Engineer: The target is a BON domain-containing protein from the Terrabacteria group: MSPLPDEARYEIRIAAELDDGWSAWFGGMEVRNDGPGRTVLIGSVPDQAALHGLLTRIADLGLPLISLRRIDPR

The starting nanobody, numbered sequentially, is: QVQLQESGGGLVQAGGSLRLSCTTSGFTSNVNIMSWFRQAPGEEREFVGEIVVSYDFERYADSVKGRFTISRDNAKNTFYLQMNSLKTEDTAVYYCARLPARRSLSSKAEYYGPWGQGTQVTVSS

Computed backbone of the complex, before any changes:
């Protein structure tokens, strides 16, 4: 396991319903249902530029961001 | 406000190809998701594929993947559905649609609209 600071796992919650066909558009992040009208994206992000790119894609599609959380390795 | 018009349908033999067109108007500024759906008699509208305009991203229903391709003519506000290796089960009225709200990125037809008259594709054996 590499604890390199650039790559990390993230949990991104949005107030929109996504089907799993959108995983590739979000960099391969897992798409999970998080209740009615909500989705959580979970997965590894290679660096901070990629993370900001994902957030830009969320904003460009008008998807309301609920939270962003970095997941500690375990 | 957004006006969508489909064209290019017709009768084609199985194994053949056909290209549908969707002319759009009324787009102003936002990132747009443009989709194709189809409806056979007595069935619900079925997702075929879609593109996120400006991001060069496409996705397709499994039933058409590898046979159908969506593309756009940047100069004409037109996007296309190229259909190759057509099968009799592809017979349907084809609709283009825009995803109008930020509520969903889903293949469920209820999130899409407005709908036009569609264009009939008939594939004979």
């Amino acid at each position: 396991m590499s604890p390199l600071p650039d790559e990390a796992r993230y949990e991104i919650r949005i107030a929109a319903e996504l089907d799993d066909g959108w995983s590739a558009w979000f960099g391969g992040m897992e798409v999970r249902n998080d209740g009615p009208g909500r989705t959580v994206l979970i997965g590894s992000v290679p660096d901070q530029a990629a993370l900001h790119g994902l957030l830009t894609r969320i904003a460009d599609l008008g998807l309301p961001l609920i939270s962003l959380r970095r997941i500690d390795p375990r | 406000q957004v006006q969508l018009q489909e064209s290019g349908g017709g009768l084609v033999q199985a194994g053949g190809s056909l290209r549908l067109s969707c002319t759009t108007s009324g787009f102003t500024s936002n990132v747009n998701i443009m989709s194709w759906f189809r409806q056979a008699p007595g069935e619900e509208r079925e997702f075929v594929g879609e593109i996120v305009v400006s991001y060069d991203f496409e996705r397709y229903a499994d039933s058409v993947k590898g046979r159908f391709t969506i593309s756009r003519d940047n100069a004409k506000n037109t996007f296309y559905l190229q259909m190759n290796s057509l099968k009799t089960e592809d017979t349907a009225v084809y609709y283009c649609a825009r995803l109008p709200a930020r509520r969903s990125l889903s293949s469920k037809a209820e999130y899409y609209g407005p709908w036009g008259q569609g264009t009939q594709v008939t594939v004979s054996s």

Analyst: All structures and binding effects here are computed, not measured.

Engineer: So if I introduce S104K into the binder, does binding go down?

Analyst: No, predicted binding holds steady. Serine in CDR3 hydrogen-bonds to the backbone of target E17. Lysine rests against that glutamate instead, while binder K108 loses its salt bridge to it, so the changes may cancel. The starting design remains the incumbent.

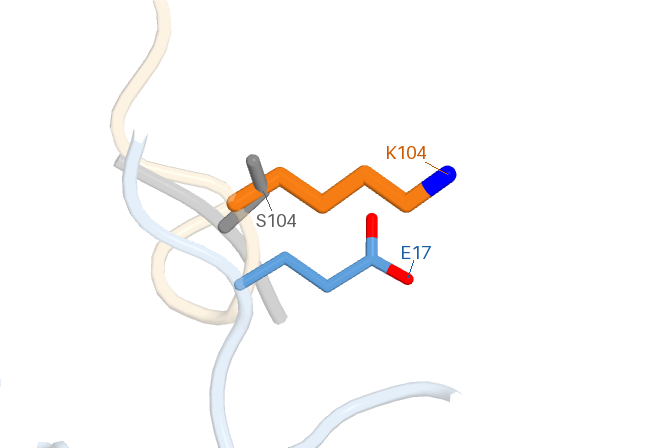
S104K beside target E17, with the old side chain gray, the new one orange and the target blue. Here and below, any dashes link polar atoms that lie close in one sampled model; the discussion ignores those that don't recur across predictions.

Engineer: Verdict on Y55N+R59Y?

Analyst: Predicted to be detrimental. In CDR2, Y55 lies against target W25 and hydrogen-bonds to D60, while R59 pairs with target D19 and touches W22. The variant cannot be placed reliably; losing the ring, the charge or both could be responsible.

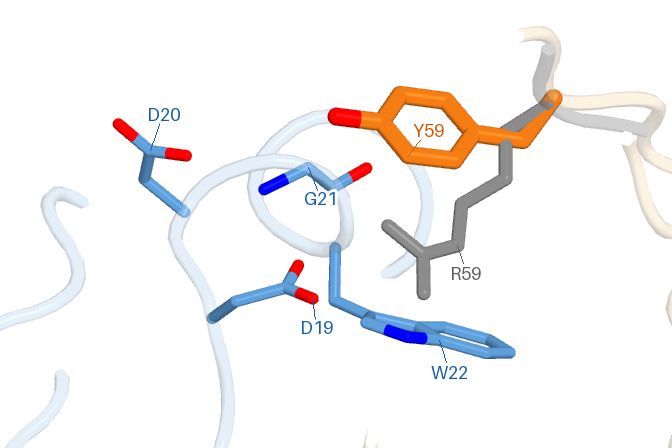
R59Y laid onto the earlier pose, near target D19, D20, G21 and W22.

Engineer: Relative to the incumbent, is S104K+S106I a tighter or a looser binder?

Analyst: Tighter, by prediction, and it becomes the incumbent. S106 only grazes the target, whereas isoleucine packs against target E17, and K104 now forms a salt bridge there. Binder R103 gains contact with target A16, though binder K108 and Y111 lose their bonds to E17. Since S104K alone is neutral, isoleucine seems to make the difference, perhaps in cooperation with lysine.

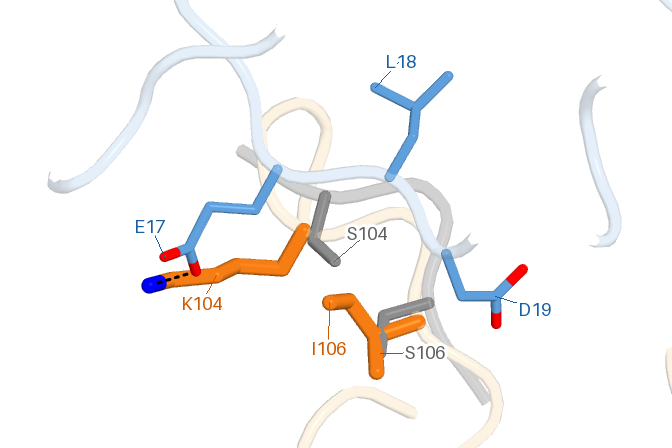
S104K+S106I near target E17, L18 and D19.

Engineer: Would you expect L105H+I106V to destabilise the complex?

Analyst: Yes, I expect severe destabilisation. L105 nestles among target L18, W22 and L63, its backbone bonding to E17, D19 and W22. No dependable pose emerges, but polar histidine probably suits that greasy pocket poorly. Shortening I106 against target E17 may also contribute.

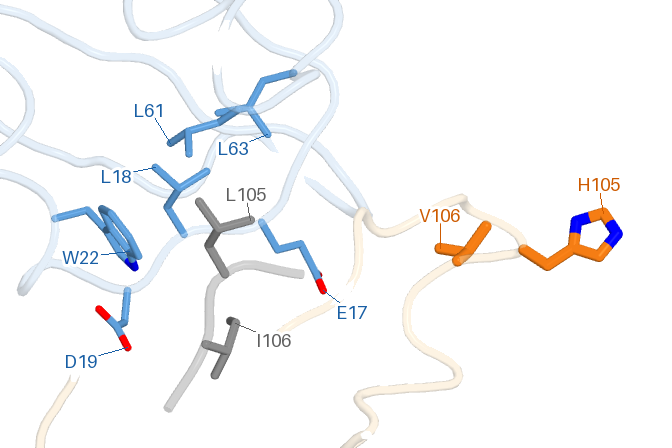
L105H+I106V laid onto the earlier pose, near target E17, L18, W22 and L63.

Engineer: Does V52Y+I106F improve binding?

Analyst: No, it is a large predicted regression. V52 sits against target W22 and W25, and I106 against E17. Aromatic rings may be too bulky at either site, though the variant's placement is uncertain and neither mutation can be singled out.

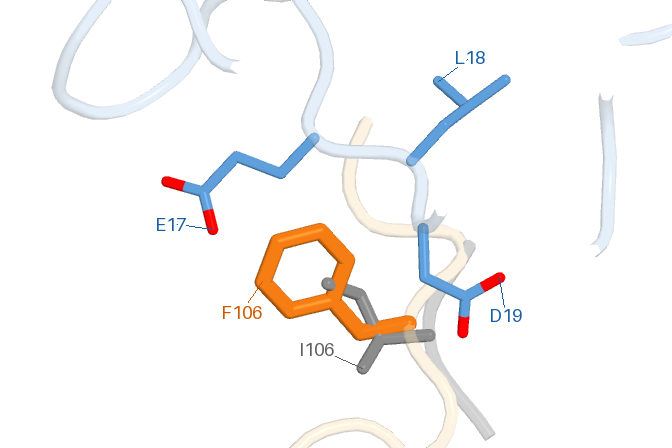
I106F near target E17, L18 and D19.

Engineer: Is V52W+L105Y better, worse or the same as the incumbent?

Analyst: Far worse for predicted binding, with no trustworthy pose. Both original side chains touch target W22, so two large aromatics plausibly crowd a surface that accommodates valine and leucine.

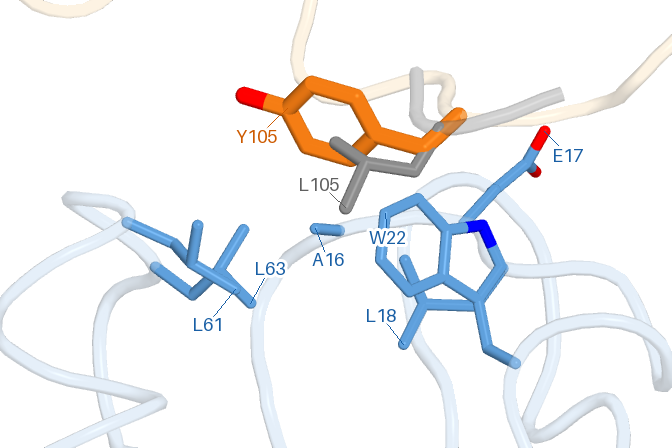
L105Y near target L18, W22, L61 and L63.

Engineer: If I introduce N32R, does binding drop?

Analyst: No, it is predicted to hold steady. Neither asparagine nor arginine at this CDR1 position keeps in contact with the target, so the added charge apparently finds no partner. The incumbent stays.

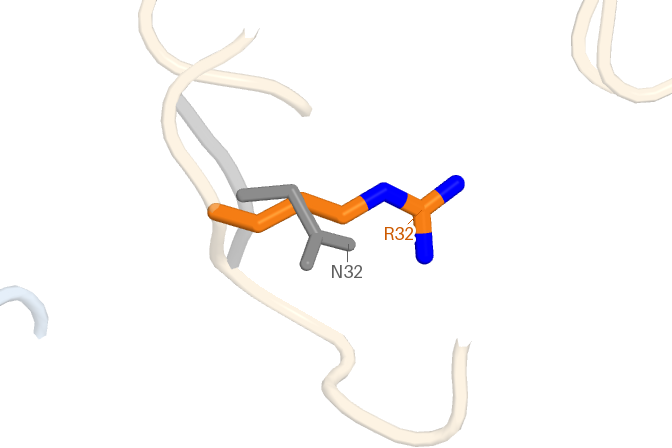
N32R, with no target residue close enough to draw.

Engineer: Verdict on I33T?

Analyst: Detrimental, according to the prediction. Isoleucine leans on target W22 and L61. Smaller, polar threonine probably covers this hydrophobic patch less well, although its own contacts are unresolved.

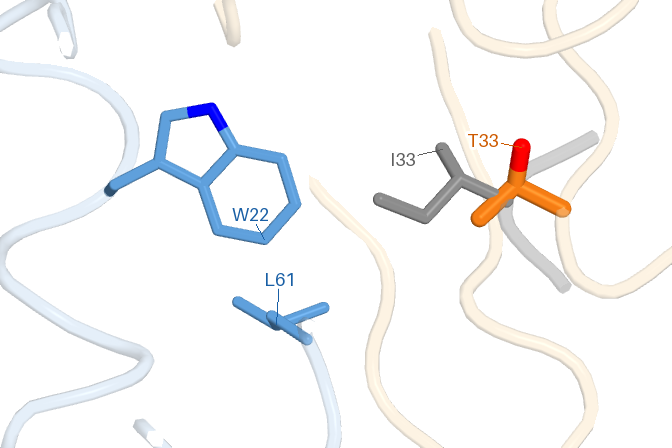
I33T near target W22 and L61.

Engineer: Does Y55G+K108R bind more tightly or more loosely?

Analyst: Neither; modelled affinity roughly matches the incumbent, which stays. Glycine gives up tyrosine's contacts with target D60 and only brushes W25, while neither residue at binder position 108 holds a contact. Binder N32 gains a hydrogen bond to the target D60 backbone and binder V52 reaches target L61, which may compensate.

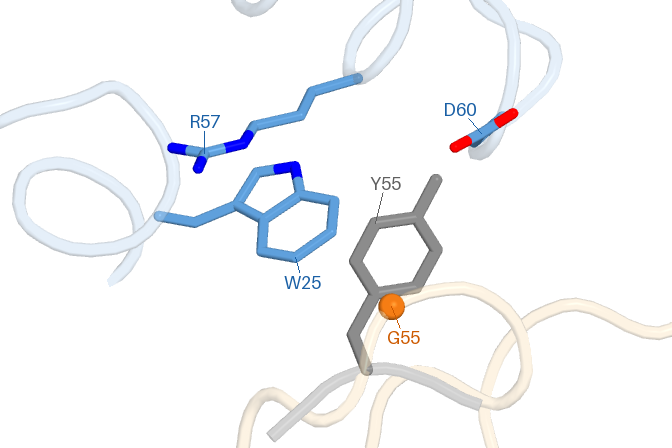
Y55G near target W25, R57 and D60.

Engineer: Would you expect Y55T+L105V to destabilise the complex?

Analyst: Yes, it is predicted to be much less stable, and its pose is unclear. Threonine removes the ring lying on target W25 and D60, and valine may be too short to fill the pocket between target L18, W22 and L63. The previous variant tolerates losing Y55, so I suspect L105V, without proof.

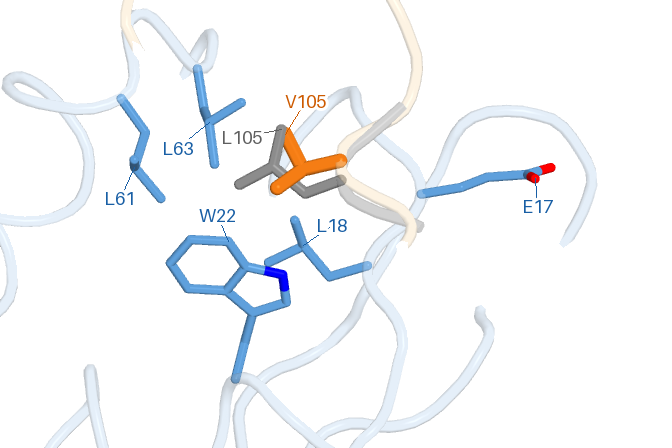
L105V near target E17, L18, W22, L61 and L63.

Engineer: Is Y55D+I106T an improvement in binding?

Analyst: No, a predicted regression. Aspartate hydrogen-bonds to target W25 and forms a salt bridge with target R57, but the D60 contacts go. Threonine gives up the packing on target E17, and binder F57 leaves target W22. Those losses apparently outweigh the new bonds, even with binder N32 and L105 gaining contact with target L61.

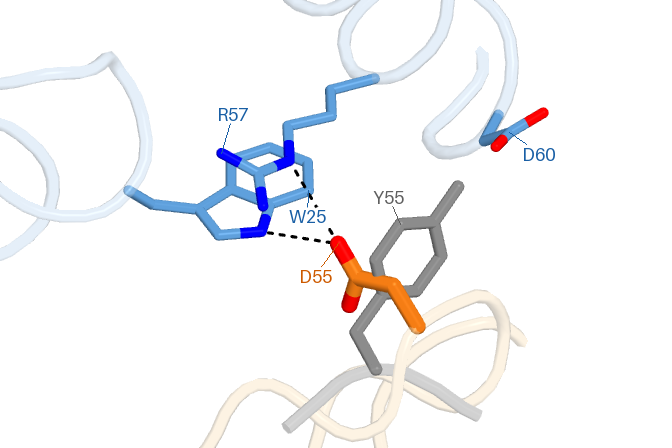
Y55D near target W25, R57 and D60.

Engineer: Is F57L+R102W better, worse or the same?

Analyst: Far worse in the prediction. Binder F57 spreads across target W22, A24 and W25, while R102 merely skims target A16 and L61 through L63. Leucine may cover too little, or tryptophan may intrude; without a credible pose, the cause stays open.

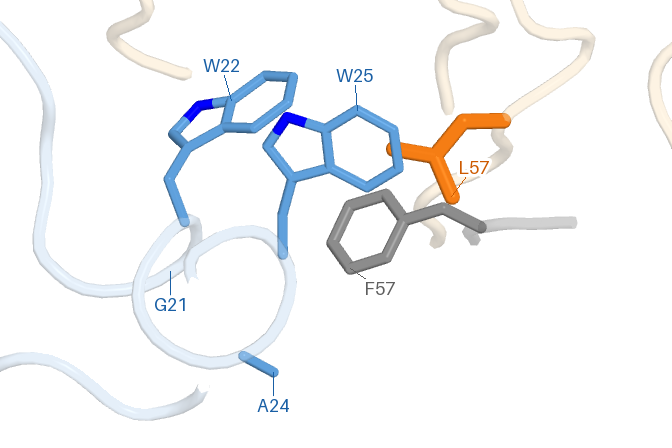
F57L near target G21, W22, A24 and W25.

Engineer: So if I introduce L105K, does binding go down?

Analyst: Yes, predicted binding drops sharply, and here position 105 changes alone. The variant has no settled pose, but burying a charge in leucine's place among target L18, W22 and L63 is probably costly. Together with the histidine, tyrosine and valine variants, this suggests that both shape and hydrophobicity matter.

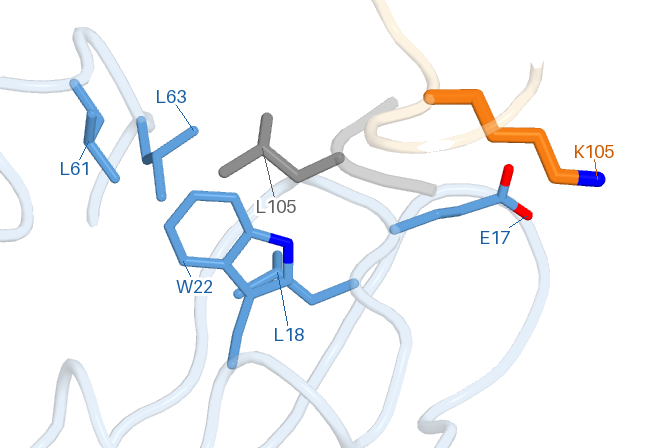
L105K laid onto the earlier pose, near target L18, W22, L61 and L63.

Engineer: Verdict on V31H?

Analyst: Computed to be neutral, so the incumbent stays. Valine only grazes target D60 and L61, and histidine makes no lasting contact, so there seems little to lose at this edge.

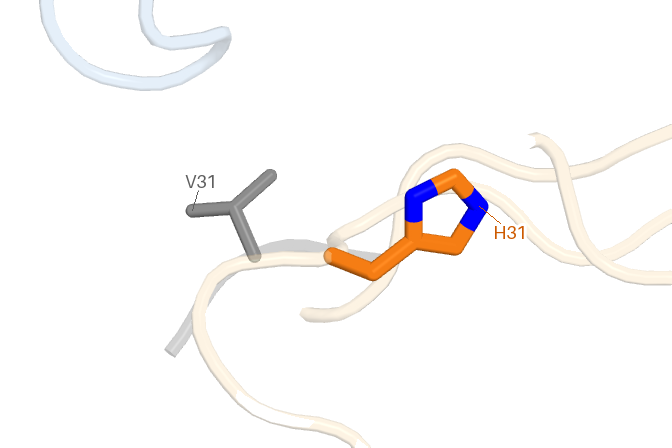
V31H with the old binder laid onto the new pose and no target residue close enough to draw.

Engineer: Is R103L+S107P a tighter or a looser binder?

Analyst: Predicted tighter, and both mutations join the incumbent. Leucine keeps arginine's packing on target A16 and P64 and its backbone bond to E17. Proline trades serine's hydrogen bonds to target D19 for packing. Binder L105 loses its backbone bond to D19, while binder V52 gains contact with target L61. Leucine may suit its nonpolar neighbours better, and proline may stiffen the loop, but their contributions cannot be separated.

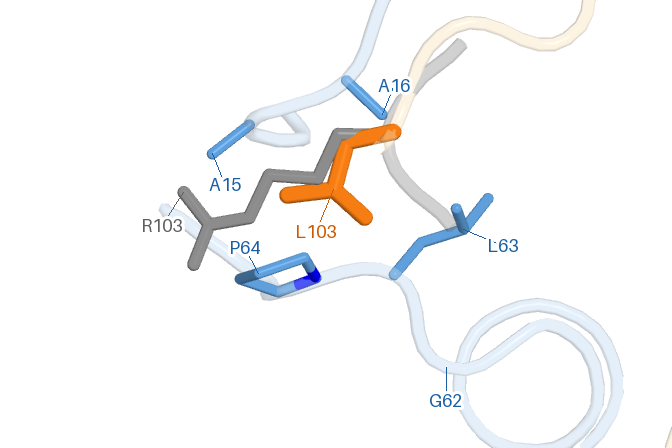
R103L near target A15, A16, G62, L63 and P64.

Engineer: Would you expect F57V+I106L to destabilise the complex?

Analyst: Yes, I expect a large loss of stability. Valine retains only target W25, giving up the ring's contacts with W22 and A24. Leucine keeps isoleucine's contacts with target E17 and L18 and adds D19, so the missing ring is the likelier cause, though it is not isolated.

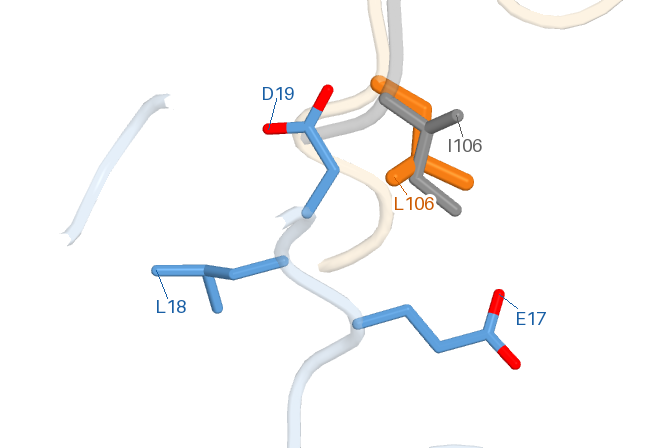
I106L near target E17, L18 and D19.

Engineer: Does P100A improve binding?

Analyst: Yes, it is a large predicted improvement and becomes the incumbent. Neither proline nor alanine steadily touches the target. Binder I106 gains contact with target D19 and binder V31 loses contact with target D60, which hardly explains the gain. Removing proline's constraint might let CDR3 settle more favourably.

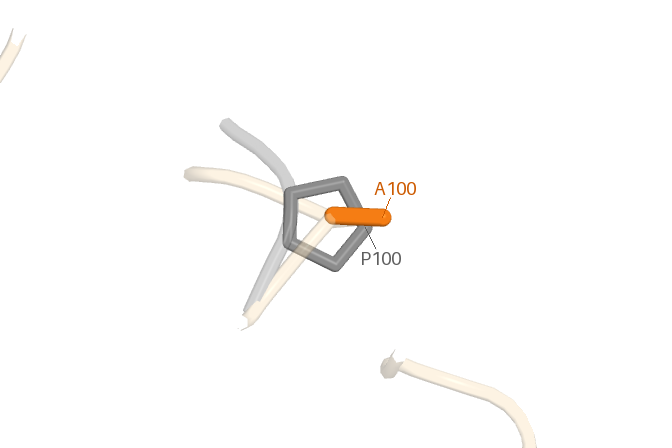
P100A, with no target residue close enough to draw.

Engineer: Which design comes out best overall?

Analyst: The one carrying P100A+R103L+S104K+S106I+S107P, predicted to bind far better than the start, with a confidently modelled interface: QVQLQESGGGLVQAGGSLRLSCTTSGFTSNVNIMSWFRQAPGEEREFVGEIVVSYDFERYADSVKGRFTISRDNAKNTFYLQMNSLKTEDTAVYYCARLAARLKLIPKAEYYGPWGQGTQVTVSS

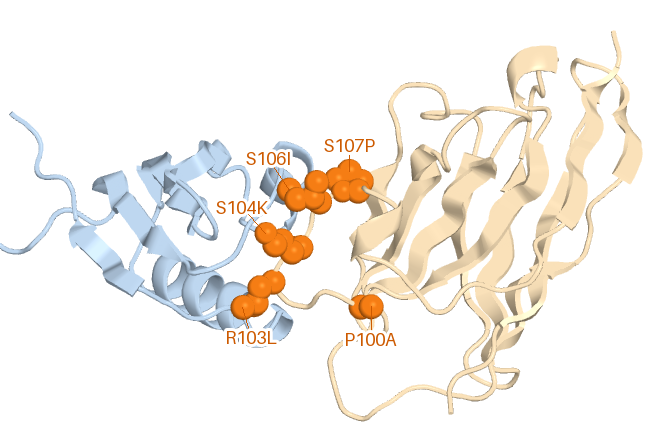
The whole final complex, with the target pale blue, the binder pale orange and the mutated side chains as orange spheres.

Engineer: What does this target want from a binder?

Analyst: The predictions favour closely fitted hydrophobic cover around the target's helical W22 and W25: leucine at binder position 105, phenylalanine at 57, and aliphatic I33 and V52. The evidence is most direct for L105 and I33, where single mutations hurt.

Along the target's loop from A16 to D19, they favour CDR3 backbone bonds supported by nonpolar L103, I106 and P107, with binder K104 and R59 pairing with target E17 and D19. Alanine is preferred to proline at binder position 100, despite making no steady contact. Binder positions 31, 32 and 108 look tolerant, and Y55 is dispensable in at least one combination.

The predictions argue against charge at 105 and a small polar residue at 33. Less conclusively, since these mutations come in pairs, they also disfavour resizing 105, putting bulky aromatics at 52 and removing the ring at 57.